User: How can a binder cover a patch where greasy side chains sit among charged and polar ones? My target is a putative pre-16S rRNA nuclease from the Patescibacteria group, and my binder is a helical, 75-residue minibinder.

Target sequence: MNYLGIDYGEAKIGVALATGPLAEPLTTINTNNAIKILEQLIQKHQIDKIIIGLPDGPVKFQVEEFIQKLRTMNYELITIDETLSSHDAREKLLHTTQSKRRLIEHQVAAALILQNYLDSEVLK

Starting design: NEEDERDEVDEAEEDEAVRYLMRVRGMSEEEARGFLRKYRAALARGPLDPKFIVMRIQLRRIRRGMRRMRRAAAQ

Reply: It has to bury the hydrophobic surface while leaving polar groups either water or a partner. The target offers a stretch from Pro21 to Pro25 beside a helix carrying Val108, Ala111 and Leu112, with Glu24, Gln115, Asn116 and Asp119 nearby. The binder's third helix lies across this surface. Every structure and binding outcome here is computed, not measured.

User: The first round is R25L+M27I+P47Q+L48Y. Binder Arg25 forms a salt bridge with target Asp119, and Met27 rests on the target's Pro21 and Leu22. In a binder loop, Pro47 has no steady partner and Leu48 grazes target Lys100 and Ile104. What is the predicted consequence for engagement?

Reply: Probably much weaker engagement, so the starting design stays. The variant cannot be placed reliably on the target. Losing the salt bridge may contribute, but the mutations cannot be judged separately.

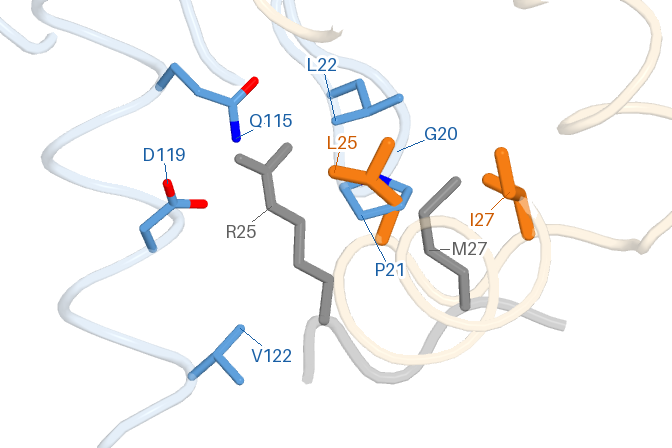
R25L+M27I laid onto the earlier design's pose, with old side chains gray, new ones orange and target residues, including Pro21, Leu22 and Asp119, blue. In every panel, a dashed line is a polar contact in that particular model; the discussion ignores those that don't recur across predictions.

User: Binder Arg60, on the third helix, sits near the like charge of target Lys92. Is R60E a gain, a loss or neutral?

Reply: A large predicted loss, and it is dropped. An acid beside a lysine looks attractive, yet no dependable binding arrangement emerges. The contacts do not explain this.

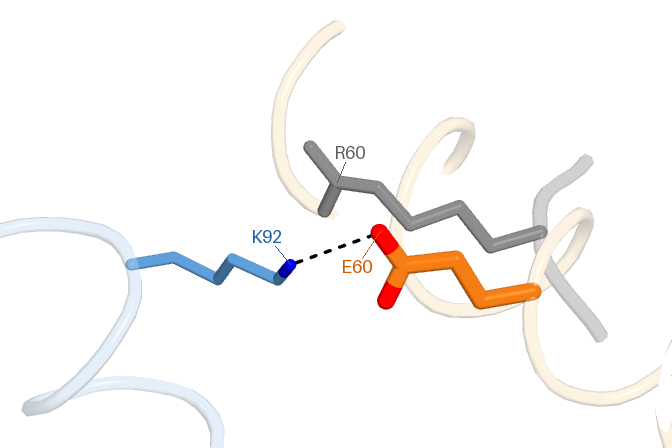
R60E beside target Lys92.

User: On the same helix, Val54 touches target Pro25, Val108 and Ala111. Is the binder weaker or stronger with V54F?

Reply: Stronger in the prediction, making this the best design so far. Phe54 reaches target Ala23, Pro25, Ala111, Leu112 and Gln115, and binder Pro50 picks up target Gln107. In this design, the ring probably fills more of the space between the target's strand and helix.

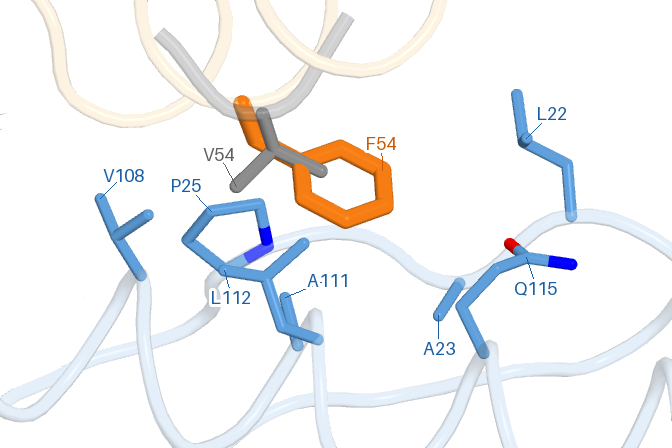
V54F among target Ala23, Pro25, Ala111, Leu112 and Gln115.

User: Binder Leu48 now leans on target Lys100, while Met55, on the third helix, only brushes target Leu22. Does the binder attach better after L48E+M55F?

Reply: Yes, it is predicted to attach better, and both mutations carry forward. Phe55 lies against target Leu22 and Glu24, while Glu48 just skims target Ile104. The ring's added packing is a plausible cause, though neither mutation is tested alone.

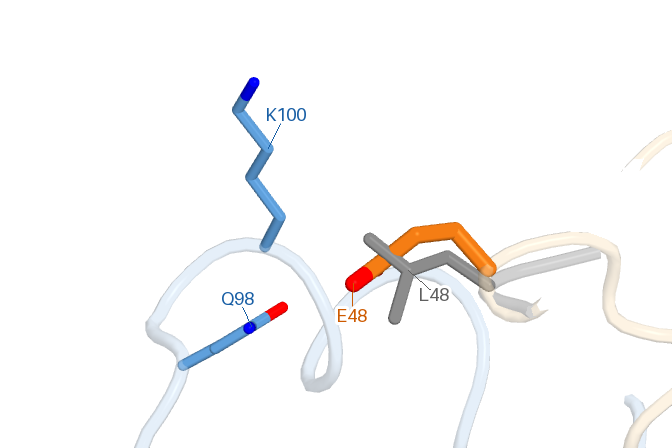
L48E near target Gln98 and Lys100.

User: Binder Arg25 contacts target Gln115 and pairs with Asp119, and binder Gln58 grazes target Leu112 and Gln115. The second helix's Leu43 and Arg45 have no steady target contact. Assess whether R25Y+L43K+R45A+Q58L damages binding.

Reply: It doesn't; modelled binding improves, and all four join the best design so far. Tyr25 covers target Pro21 and Leu22 while hydrogen-bonding to Asp119. Leu58 settles against target Leu22 and Gln115, and binder Arg61 gains a salt bridge to target Asp119. Together, the changes may bury more hydrophobic surface while keeping that acid paired.

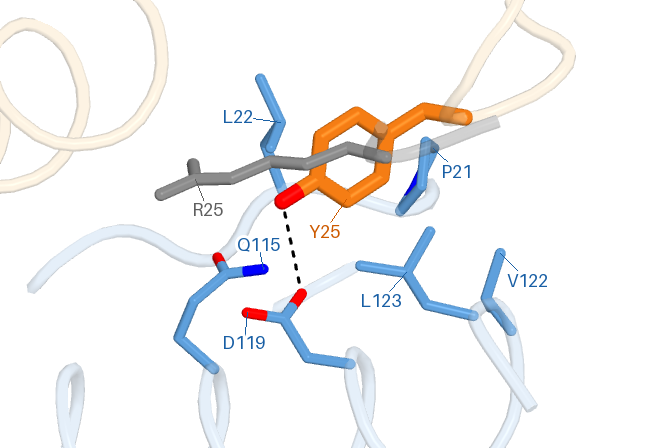
R25Y near target Pro21, Leu22, Gln115 and Asp119.

User: Binder Ile57, on the third helix, rests on target Leu112. Does I57L improve binding, or is it a liability?

Reply: Neither; it is predicted to be neutral, and Ile57 stays. Leucine keeps target Leu112 and adds Lys92. These equally sized hydrophobic side chains probably do much the same job.

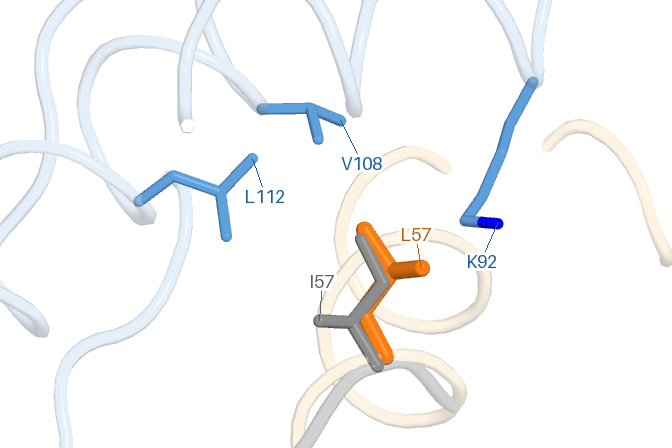
I57L near target Lys92, Val108 and Leu112.

User: Binder Gly34, in the second helix, has no steady target contact, while Phe54 spans the target's strand and helix. Predict how G34D+F54V affects engagement.

Reply: Probably no change, so neither is adopted. Asp34 finds no partner, and Val54 returns to target Pro25, Val108 and Ala111. Given the ring's earlier benefit, the mutations adopted since may make it less necessary, or Asp34 may compensate indirectly.

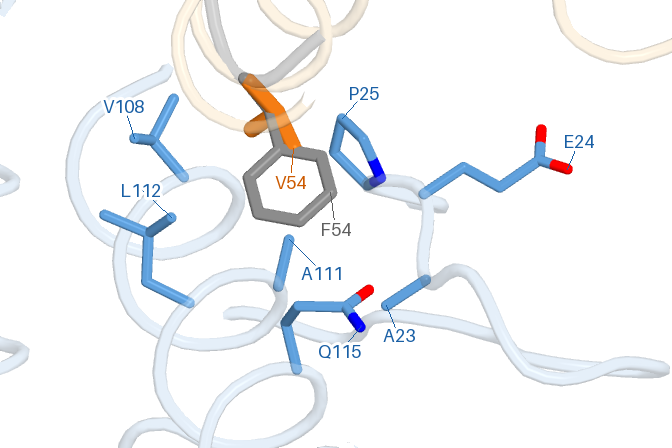
F54V near target Pro25, Val108, Ala111 and Leu112.

User: Next is Y25H+K38N+E48W+P50M. Binder Tyr25 holds target Pro21, Leu22 and Asp119; Lys38, in the second helix, pairs with target Glu24; Glu48 skims target Ile104; and Pro50, early in the third helix, meets target Pro25 and Gln107. Gain, loss or neutral?

Reply: A predicted loss, and the set is discarded. His25 makes only glancing contacts, and Asn38 loses the salt bridge. Trp48 reaches target His95 and Thr96, and Met50 meets target Pro25 and Ile104. The new packing apparently fails to repay the lost interactions.

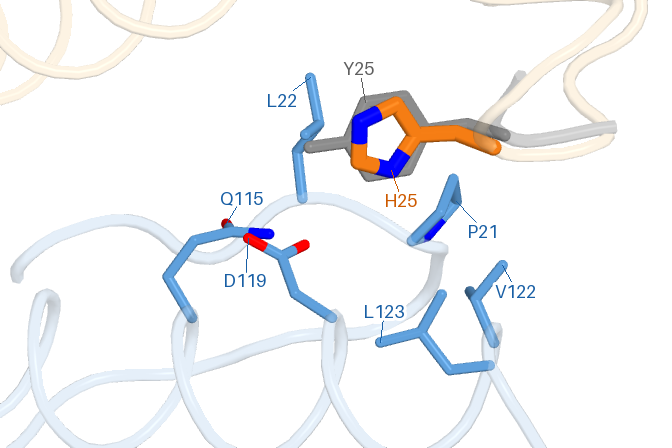
Y25H near target Pro21, Leu22 and Asp119.

User: Binder Lys51, on the third helix, pairs with target Glu24 and touches Pro25; binder Tyr25, Glu48 and Phe54 sit as before. Weaker or stronger with Y25L+E48Y+K51I+F54Y?

Reply: Much weaker, by prediction, so none is kept. Leu25 retains only target Pro21, Ile51 shifts to target Ile104, and Tyr48 meets target Thr96. Tyr54 hydrogen-bonds to the backbone of target Ala23, but binder Pro50 and Ile53 lose packing. Giving up polar links to both Glu24 and Asp119 on the target may outweigh that new bond.

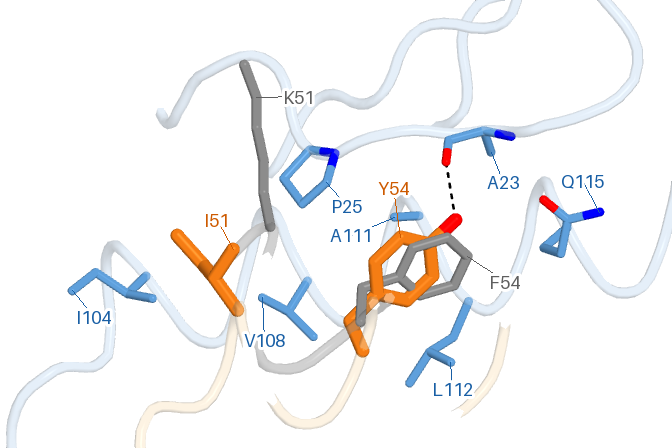
F54Y+K51I near target Ala23, Pro25, Ile104 and Ala111.

User: Binder Arg61, on the third helix, hydrogen-bonds to target Asn116 and pairs with Asp119, while Glu48 hardly reaches target Ile104. After E48T+R61Q, does the binder attach better?

Reply: No, it is expected to attach about as before, and the best design so far stands. Thr48 has no steady contact, Gln61 only brushes target Asp119, and binder Ile57 gains target Leu93. Arginine's bonds may be worth little because water competes for them, or the new packing may offset their loss.

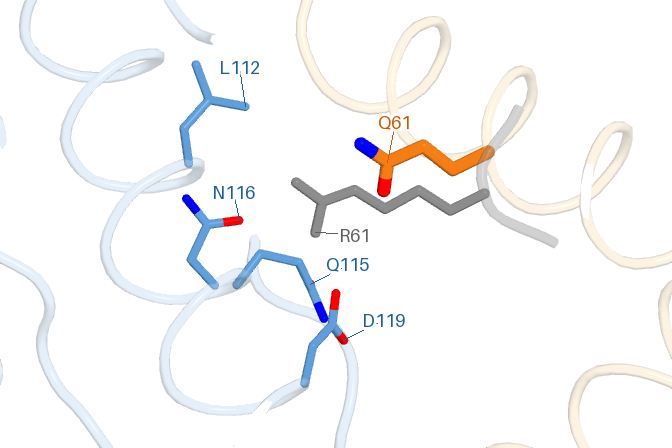
R61Q near target Asn116 and Asp119.

User: Binder Met27, in the loop after the first helix, covers target Pro21 and Leu22, and Arg60 now lacks a steady target partner. Assess whether M27L+R60Y damages binding.

Reply: It doesn't; computed binding is stable, though the pair is not adopted. Leu27 keeps only target Pro21, while Tyr60 finds target Leu93. Both changes may be minor, or they may cancel.

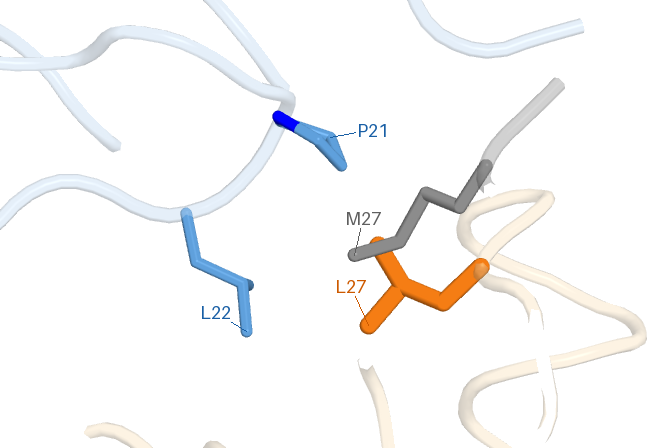
M27L beside target Pro21 and Leu22.

User: Binder Ile53, on the third helix, touches target Val108, and Pro50 meets target Pro25 and Gln107; binder Met27 and Arg60 are as just described. Is M27L+P50V+I53W+R60Q an improvement or a liability?

Reply: A predicted liability, and it is left behind. Leu27 again keeps only target Pro21, Val50 adds target Ile104, and Gln60 hydrogen-bonds to target Lys92. Trp53 trades target Val108 for Leu93, Thr96 and Ile104. These contacts do not readily explain the decline; tryptophan may be too bulky, or proline may help shape the start of the helix.

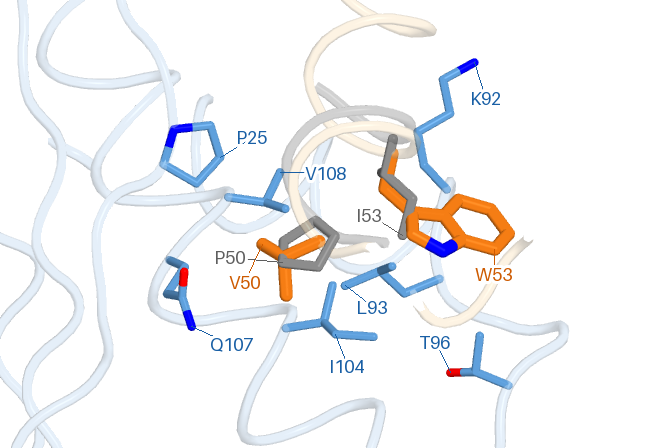
P50V+I53W near target Pro25, Leu93, Ile104 and Val108.

User: What is the consequence of M27F+E48Q+F54I+R60D? Binder Met27 covers target Pro21 and Leu22, Phe54 bridges the target's strand and helix, and binder Glu48 and Arg60 make little or no contact.

Reply: Probably far weaker engagement, so nothing carries forward. Ile54 keeps target Pro25, Ala111 and Leu112, Phe27 touches only target Pro21, and Gln48 and Asp60 have no steady partners. Binder Tyr25 also loses its hold, perhaps crowded by Phe27. This is the second large decline involving an acid at binder position 60, which is suggestive, though its effect is not isolated here.

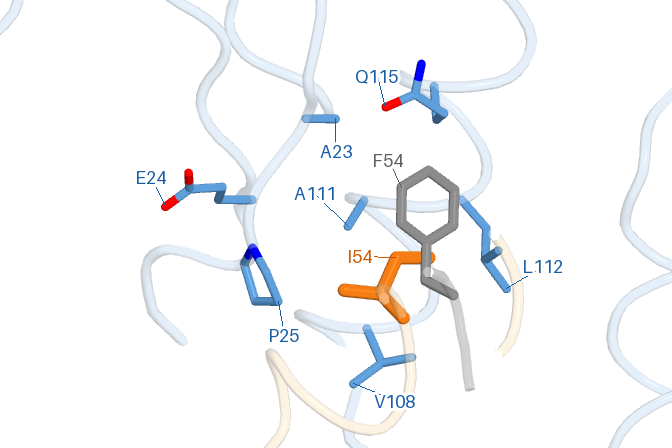
F54I near target Pro25, Ala111 and Leu112.

User: Binder Phe55 lies against target Glu24, and Arg61 bonds to target Asn116 and Asp119. How would you label F55E+R61Y: gain, loss or neutral?

Reply: A modelled loss, and it is set aside. Neither new residue holds a contact, binder Lys51 loses its salt bridge to target Glu24, and Pro50 leaves target Pro25. Since replacing Arg61 is tolerated in an earlier round, repulsion between Glu55 and target Glu24 is a reasonable suspect, although tyrosine could also contribute.

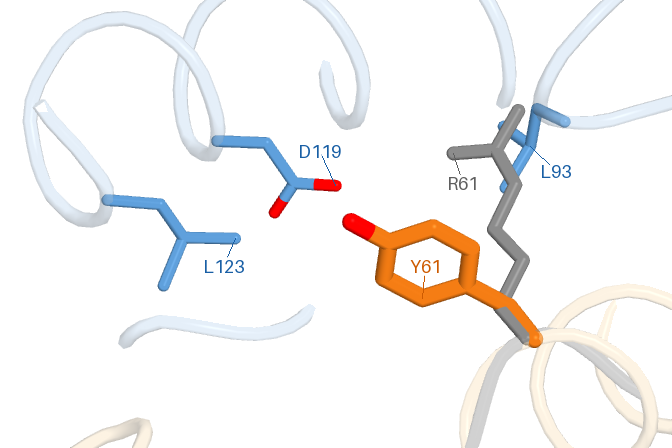
R61Y, with the old binder laid onto the new pose, near target Leu93, Asp119 and Leu123.

User: Binder Asp15, in the first helix, has no steady target contact, while Phe54 makes its broad contact across the site. Weaker or stronger with D15A+F54V?

Reply: Neither, according to the prediction, and the best design so far is unchanged. Ala15 finds no partner, and Val54 again touches target Pro25, Val108 and Ala111. A neutral result with a different companion mutation strengthens the inference that this interface can manage without the ring.

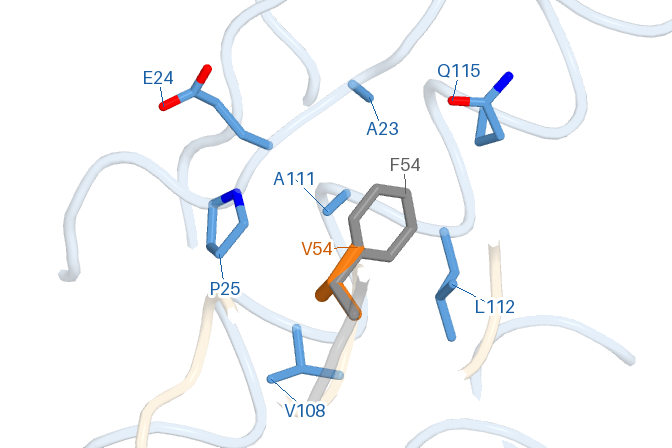
F54V among target Ala23, Pro25, Val108 and Ala111.

User: Binder Met27 rests on target Pro21 and Leu22. Does M27Y make the binder attach better?

Reply: No, predicted attachment is about as before, so Met27 stays. Tyr27 lies against target Pro21 and hydrogen-bonds to its backbone, while binder Glu31 and Phe55 gain packing nearby. However, binder Tyr25 loses target Pro21, Leu22 and Asp119. The two rings seem to compete for one patch, with gains and losses balancing.

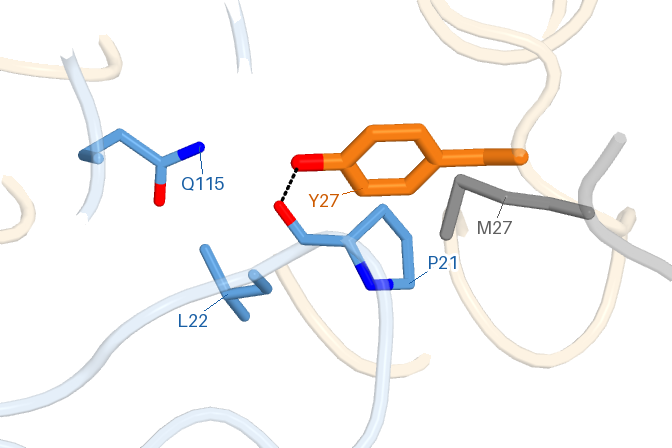
M27Y near target Pro21, Leu22 and Gln115.

User: Which design is best overall?

Reply: The one from the fifth round, carrying R25Y+L43K+R45A+L48E+V54F+M55F+Q58L. It is predicted to bind far better than the start, with a confidently modelled interface.

Final design: NEEDERDEVDEAEEDEAVRYLMRVYGMSEEEARGFLRKYRAAKAAGPEDPKFIFFRILLRRIRRGMRRMRRAAAQ

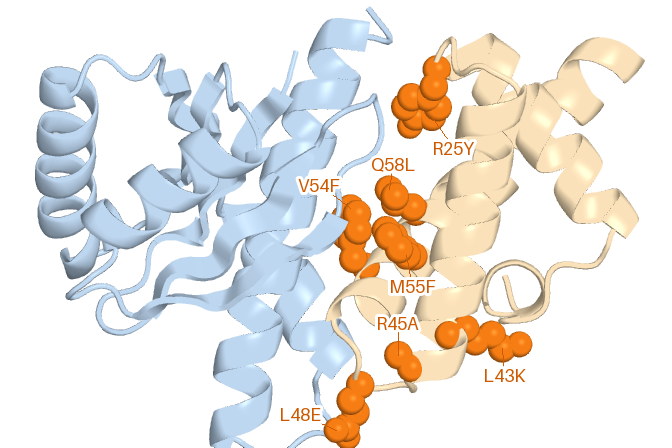
The whole final complex, with the target pale blue, the binder pale orange and side chains that differ from the start as orange spheres.

User: What does this target want from a binder?

Reply: The predictions favor a hydrophobic helix face, formed by binder Pro50, Ile53, Phe54, Phe55, Ile57 and Leu58, laid across the target's Leu22 to Pro25 stretch and neighbouring helix. Phenylalanine at binder position 54 helps the starting design, though valine appears sufficient later, and position 57 accepts isoleucine or leucine.

Around that face, they favor binder Tyr25, which joins Met27 in covering target Pro21 and Leu22 while bonding to Asp119, and positive binder residues, Lys38 and Lys51, facing target Glu24. Binder Arg61 serves target Asn116 and Asp119, although glutamine seems tolerated.

They argue against an acid at binder position 60. More tentatively, because these changes come in groups, they also disfavor an acid at 55, leucine or histidine at 25, extra bulk at 50 and 53, and removing the lysines that pair with target Glu24.